Researcher: The site on this BON domain-containing protein from Armatimonadota mixes greasy strand residues with acidic and basic side chains. How does a nanobody cover the nonpolar parts without leaving charges and backbone groups short of partners?

The target is: MVDQKDVRGLRTARTEMSKRGIDIARSDLQLRHGVLMVRGVIVPMPGSNISDVKIEMDHIARLLRQKPEIREVILDCKYQ

The starting nanobody is: QVQLVESGGGLVQAGGSLRLSCAASGRTISDYSMGWFRQAPGKERDIVAAIFINRGFIYYADSVKGRFTISRDNAKNTVYLQMNSLKPEDTAVYYCNAFDVGSSGGYRVDSWGQGTQVTVSS

Predicted complex (target, then binder):
Amino acid sequence: MVDQKDVRGLRTARTEMSKRGIDIARSDLQLRHGVLMVRGVIVPMPGSNISDVKIEMDHIARLLRQKPEIREVILDCKYQ
Amino acid sequence: QVQLVESGGGLVQAGGSLRLSCAASGRTISDYSMGWFRQAPGKERDIVAAIFINRGFIYYADSVKGRFTISRDNAKNTVYLQMNSLKPEDTAVYYCNAFDVGSSGGYRVDSWGQGTQVTVSS
Repeated sequence: MVDQKDVRGLRTARTEMSKRGIDIARSDLQLRHGVLMVRGVIVPMPGSNISDVKIEMDHIARLLRQKPEIREVILDCKYQ
Repeated sequence: QVQLVESGGGLVQAGGSLRLSCAASGRTISDYSMGWFRQAPGKERDIVAAIFINRGFIYYADSVKGRFTISRDNAKNTVYLQMNSLKPEDTAVYYCNAFDVGSSGGYRVDSWGQGTQVTVSS
């Protein structure tokens, strides 16, 4: 059975990451029971003004934890 | 920095039990969210169970819920994973980790130890 809250939370996470200049194509996101796992490779989009993608992803994680669908964010990813 | 050593793995028949230990040094685990992860051959490492210090939230993967129990003993600076009713699908290298609770509000995993092998025979 599909948990609609997790589905909405994944869409939100992808949207926020892309909106803030993260290329999510090589990332792997899973959201279960409010715990978002971010794996894979996190890179800045071409042309973005991100000086440190690791720091930017930390800021994004803070924002995502404020969303009603996301309780915790675990960053288990590599940064370009 | 916290140094973590996993132990307690082994070979066990299906239906059996094992208790994994994650001994920490260098820092006090009470300041960290702690979790157990596993990686089966040919698969990505995946979360099994975690104790998040924020709100005391305890997480279990659906595949282990009701069978595995995560706990911590702050006096021994150790986190445990009690694994009951083991299945061949639980065969994996098990890793523990402490999540970096930096000011960003997210939890980061920066490195992995060698893990402890659990093999469940049918």

Modeller: Structures and outcomes here are computed rather than measured, with each change in binding reflecting how a prediction rates the variant's interface. Numbering runs sequentially along each chain, without an antibody scheme. The parent is always the best design so far.

Researcher: What does Phe57Asn+Tyr59His+Tyr107Phe do to the binder?

Modeller: It gives a large predicted loss, with no reliable placement. In the parent, CDR2's Phe57 and Tyr59 flank target Val35, and CDR3's Tyr107 rests against target Glu72. Smaller, polar CDR2 residues may cover the valine poorly, but the mutations can't be separated.

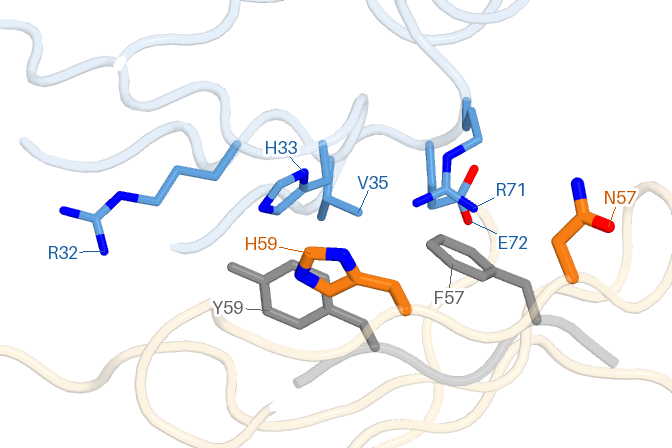
Tyr59His and Phe57Asn near target His33, Val35 and Arg71, with old side chains gray, new ones orange and target residues blue. Throughout, dashed lines are the polar contacts of just the one model drawn; only those that persist from model to model count as bonds in the text.

Researcher: And Phe52Pro+Asn54Leu+Tyr59Asp, all in CDR2?

Modeller: Predicted affinity is far lower, and the docking is uncertain. The parent's Phe52 spans target Val35, Glu72 and Ile74, while Asn54 only grazes the target. Trading aromatic rings for proline and a charge plausibly strips that patch of cover.

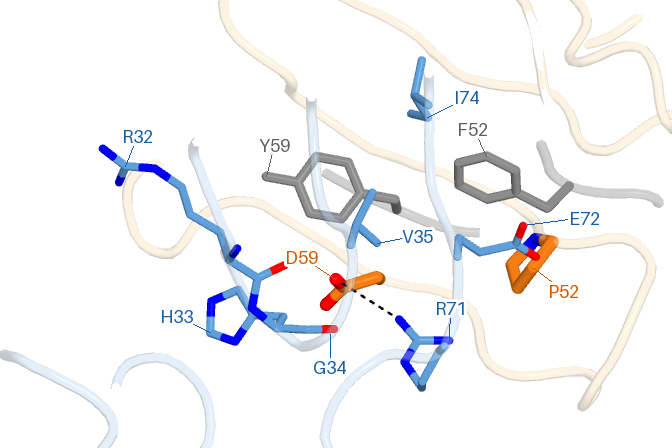
Tyr59Asp and Phe52Pro near target His33, Val35 and Ile74.

Researcher: What about Phe57Lys+Tyr107Phe?

Modeller: Another large predicted loss, without a trustworthy pose. Lysine would put a positive charge where Phe57 meets target Val35, Arg71 and Glu72, and Phe107 lacks tyrosine's hydroxyl. Either could matter.

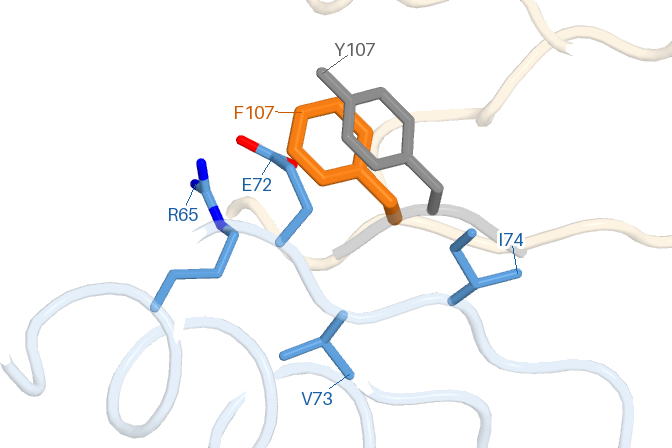
Tyr107Phe near target Glu72, Val73 and Ile74.

Researcher: How does Phe57Tyr+Gly106Val+Val109Ile fare?

Modeller: It brings a predicted gain and becomes the parent. Tyr57 keeps the ring and adds a hydrogen bond to the backbone of target His33. In CDR3, Val106 lies against target Ala61, Arg62 and Leu75, where glycine offered little. Ile109 retains the backbone pairing with target Leu75 and adds contact with Ile74 and Asp76. Fuller packing may help, though no mutation earns the credit alone.

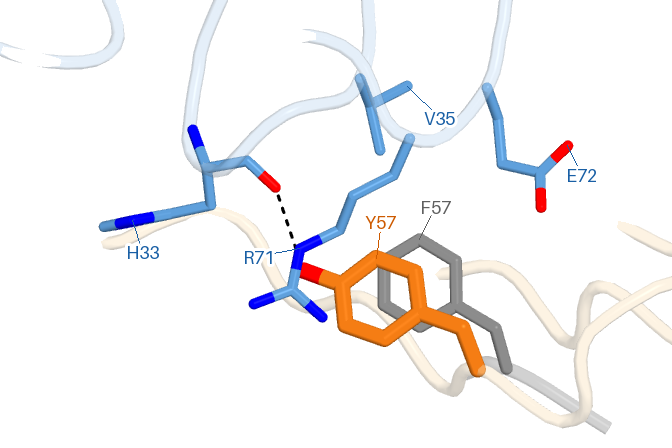
Phe57Tyr near target His33, Val35 and Arg71.

Researcher: What happens with Ile29Leu+Tyr107Leu?

Modeller: Predicted affinity falls sharply, and no dependable pose emerges. The parent's Tyr107 hydrogen-bonds to target Glu72, which leucine's side chain cannot do. Ile29, in CDR1, has no consistent target contact but might support the loops. The cause is unresolved.

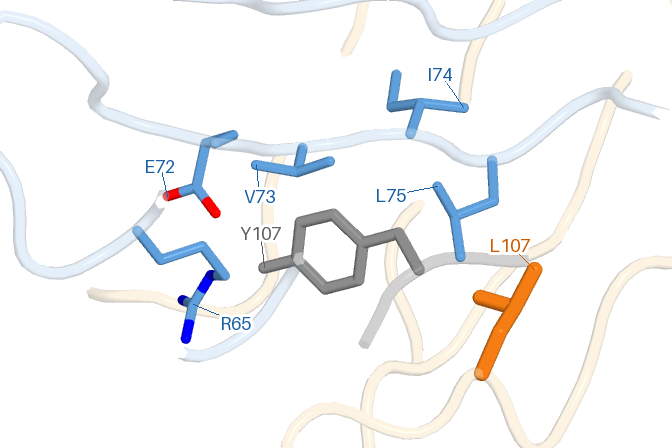
Tyr107Leu near target Glu72, Ile74 and Leu75, overlaid on the parent's pose.

Researcher: And Tyr107Pro+Arg108Phe?

Modeller: The predicted loss is large, with the placement again uncertain. Proline has no backbone NH, so it could disrupt position 107's pairing with the target strand at Leu75. Phenylalanine also cannot replace Arg108's salt bridge to target Asp58.

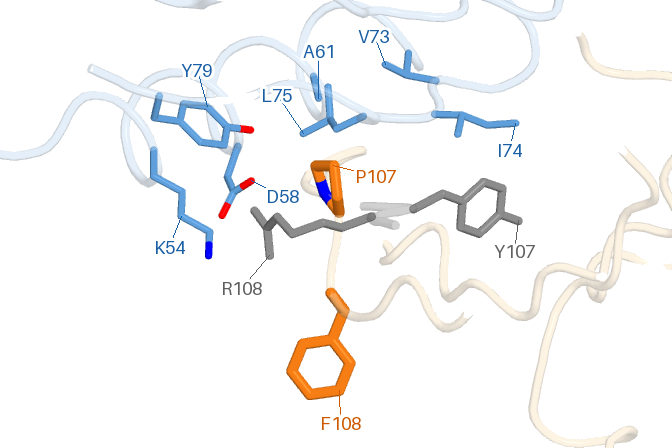
Tyr107Pro and Arg108Phe near target Asp58, Val73 and Leu75, overlaid on the parent's pose.

Researcher: What comes of Ser104Gly+Tyr107Phe+Ile109Leu?

Modeller: Much lower predicted affinity. The binder shifts, and none of the new residues holds a lasting contact. Ser104's touch on target Arg62 disappears, as does the pairing of binder positions 107 and 109 with target Leu75. Even conservative swaps, combined, seem able to unseat CDR3.

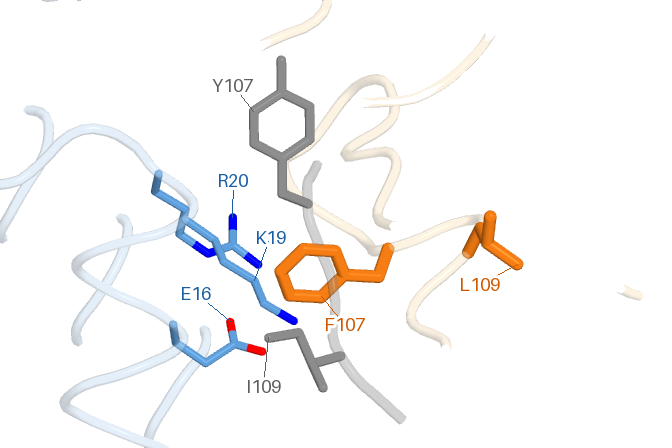
Tyr107Phe and Ile109Leu near target Glu16, Lys19 and Arg20, with the parent overlaid on the variant's pose.

Researcher: What about Arg108Phe alone?

Modeller: That is a predicted loss. Arginine bridges to target Asp58, despite the like charge of target Lys54 nearby, whereas phenylalanine merely brushes target Leu75. The salt bridge appears worth that repulsion. Binder Arg55 also loses its hydrogen bond to the backbone of target Arg65.

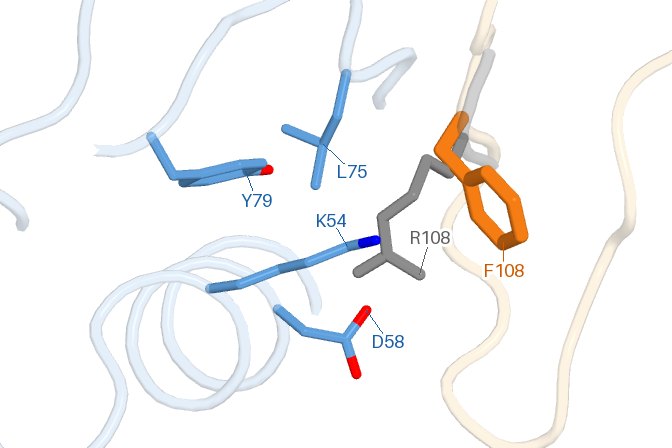
Arg108Phe near target Lys54, Asp58 and Leu75.

Researcher: How about Asp31Arg+Gly102Leu?

Modeller: Predicted affinity is higher, and both mutations carry forward. Position 31, in CDR1, has no stable target contact before or after. Leu102, in CDR3, just reaches target Asp58, while binder Tyr57 loses contact with target Val35. These contacts don't explain the gain.

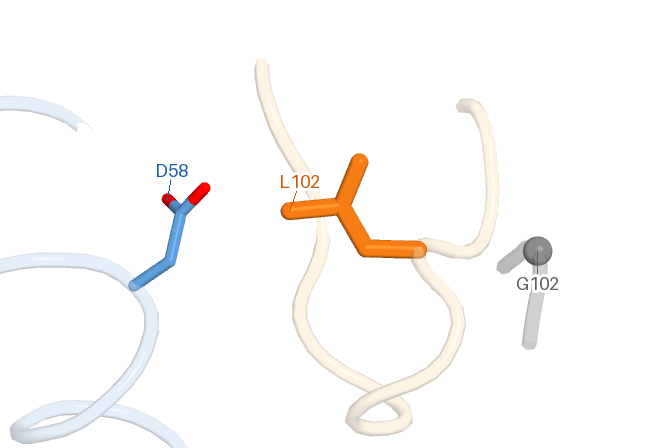
Gly102Leu near target Asp58.

Researcher: What does Tyr107Leu do by itself?

Modeller: It yields a predicted gain and joins the parent. Leucine gives up contact with target Glu72 but keeps Ile74 and the backbone hydrogen bonds to Val73 and Leu75. The ring therefore seems dispensable here, although the contacts don't show why leucine is preferred. Its earlier loss involved Ile29Leu and a different parent, either of which could account for the contrast.

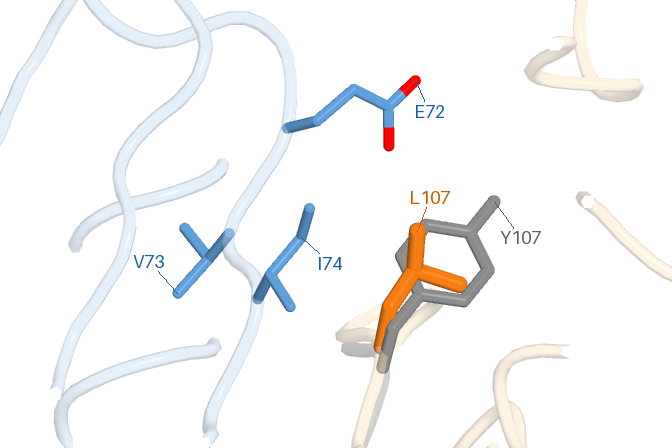
Tyr107Leu near target Glu72, Val73 and Ile74.

Researcher: And Phe52Leu?

Modeller: Predicted affinity drops steeply. Leucine still meets target Glu72 but no longer reaches Val35 or Ile74. Being hydrophobic is apparently insufficient at this position, where the broad ring spans residues on neighbouring strands.

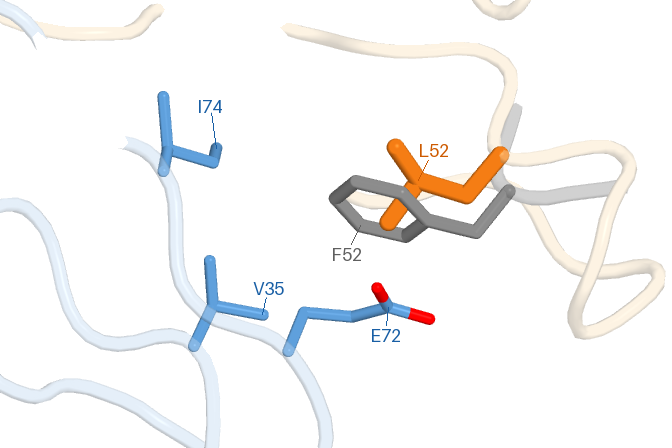
Phe52Leu near target Val35, Glu72 and Ile74.

Researcher: What follows from Asn54Phe+Val106Tyr+Ile109Trp?

Modeller: A large predicted loss, with the binder docked differently. Phe54 meets target Ser48, Tyr106 skims target Arg20, and Trp109 finds no regular partner. The parent's Val106 and Ile109 fit against the target around Leu75, so bulky rings may overcrowd that space.

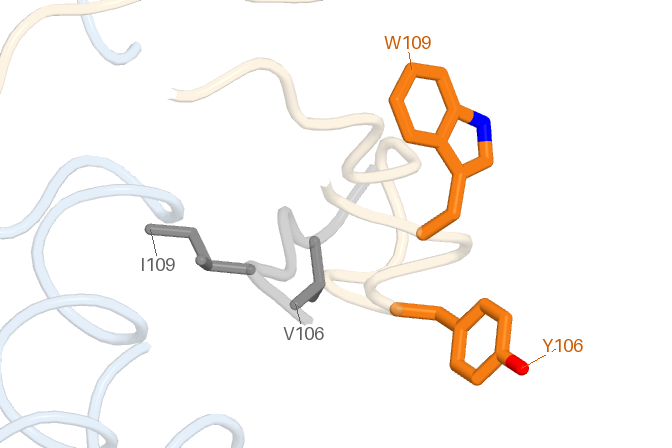
Val106Tyr and Ile109Trp, with the parent overlaid on the variant's pose and no target residue close enough to draw.

Researcher: And Val106Asp+Ile109Val?

Modeller: This variant is far lower in predicted affinity and has no credible pose. Aspartate would put a charge against target Ala61, Val73 and Leu75, where burial is costly. That is the likelier cause, since the starting design docks with Val109, but it isn't isolated.

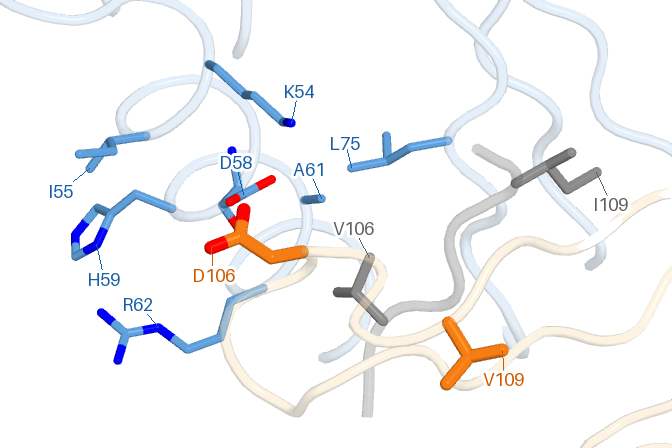
Val106Asp and Ile109Val near target Asp58, Ala61 and Leu75, overlaid on the parent's pose.

Researcher: What about Asn54Leu on its own?

Modeller: It produces a predicted loss. Asparagine lightly touches target Arg65 and Glu72, and leucine only Arg65. Contacts elsewhere rearrange: binder Arg55 regains its bond to the backbone of target Arg65, but binder Gly105 loses its own bond to that residue. A polar side chain may better suit this charged rim.

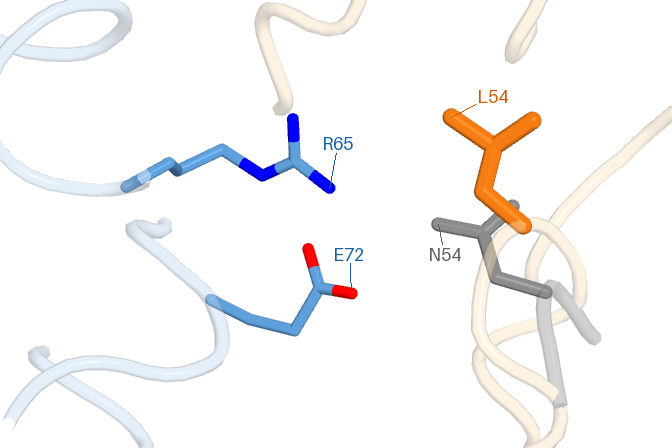
Asn54Leu near target Arg65 and Glu72.

Researcher: How does Asp110Asn compare?

Modeller: Predicted affinity rises, so it enters the parent. Neither side chain at this CDR3 position contacts the target consistently, though binder Arg55 recovers its hydrogen bond to the backbone of target Arg65. Removing the charge may act indirectly; the contacts leave the mechanism open.

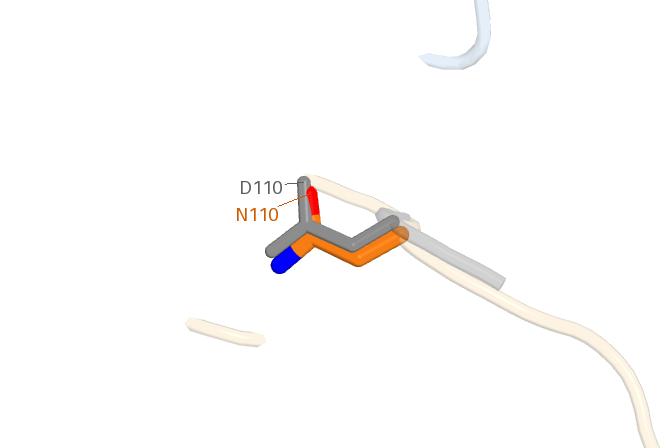
Asp110Asn, with no target residue close enough to draw.

Researcher: What is the result of Tyr57Phe+Phe99Tyr+Ser104Asn?

Modeller: A large predicted loss, despite plentiful contacts. Phe57 touches target Val35, Arg71 and Glu72 but forfeits the hydrogen bond to His33. In CDR3, Tyr99 still meets target Ile74, and Asn104 adds a bond to the backbone of target Asp58. The lost hydroxyl, or a poorly satisfied new one at 99, might contribute, but the contacts hardly explain so large a drop.

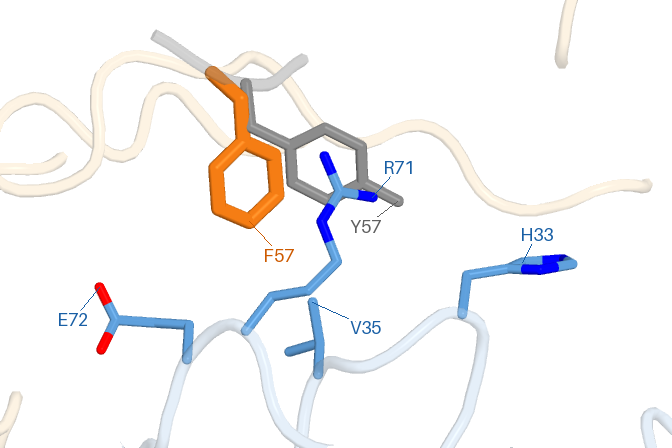
Tyr57Phe near target His33, Val35 and Arg71.

Researcher: And Phe99Tyr+Leu107Ile?

Modeller: Predicted affinity is much lower, and the binder settles elsewhere. Both positions leave target Ile74: Tyr99 hydrogen-bonds to target Asp23, and Ile107 lies against target Val43 and Pro46. Isoleucine's branching might disturb the strand pairing, but Phe99Tyr features in the previous loss too.

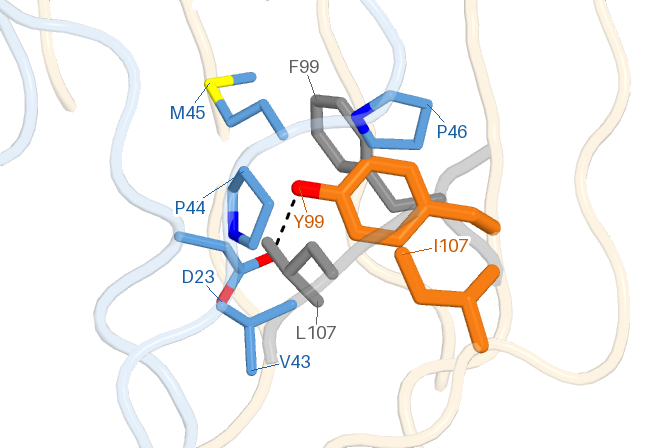
Leu107Ile and Phe99Tyr near target Asp23, Val43 and Pro46, with the parent overlaid on the variant's pose.

Researcher: What does Arg55Leu do?

Modeller: It causes a large predicted loss. Although close to the positive charge of target Arg65, this CDR2 arginine hydrogen-bonds to the backbones of target Arg65 and Arg71. Leucine only grazes target Arg71 and Glu72, and binder Tyr57's bond to target His33 also goes. Those backbone bonds probably outweigh the repulsion.

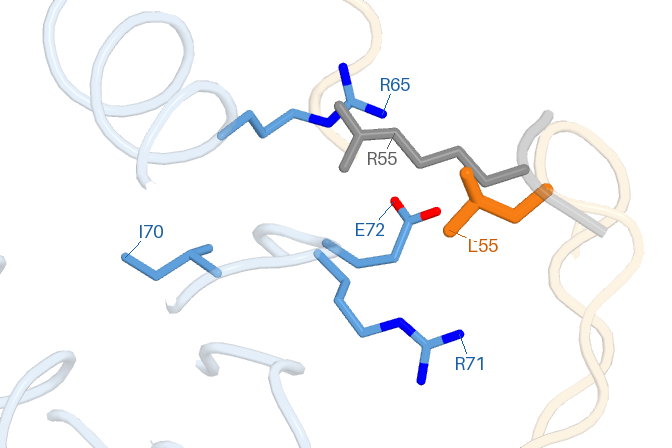
Arg55Leu near target Arg65, Arg71 and Glu72.

Researcher: Which design comes out best overall?

Modeller: The one carrying Asp31Arg+Phe57Tyr+Gly102Leu+Gly106Val+Tyr107Leu+Val109Ile+Asp110Asn. Its predicted affinity is far above the start's, and its interface is modelled with confidence.

Its sequence is: QVQLVESGGGLVQAGGSLRLSCAASGRTISRYSMGWFRQAPGKERDIVAAIFINRGYIYYADSVKGRFTISRDNAKNTVYLQMNSLKPEDTAVYYCNAFDVLSSGVLRINSWGQGTQVTVSS

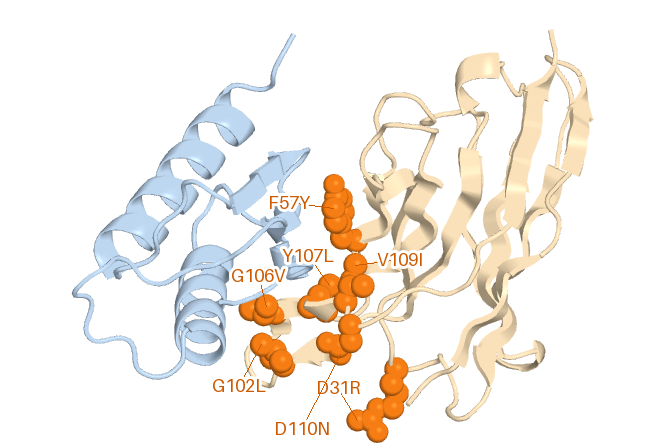
The final complex, with the target pale blue, the binder pale orange and side chains that differ from the start as orange spheres.

Researcher: So what does this target want from a binder?

Modeller: The predictions favor a CDR3 that pairs with the target backbone at Val73 and Leu75 through binder positions 107 and 109, with aliphatic side chains at Val106, Leu107 and Ile109. They favor binder Phe52 spanning target Val35 and Ile74. The best design also keeps Phe99 against target Ile74, and Tyr57 and Tyr59 beside target His33, though these positions only vary alongside others.

Around that core, they favor binder Arg55 for backbone hydrogen bonds, Arg108 for the salt bridge to target Asp58, polar Asn54 at the rim and neutral Asn110. They disfavor shrinking Phe52 or making Asn54 or either of those arginines hydrophobic. On the weaker evidence of combined mutations, they also argue against charge or bulky rings at binder position 106, proline at 107 and tyrosine at 99.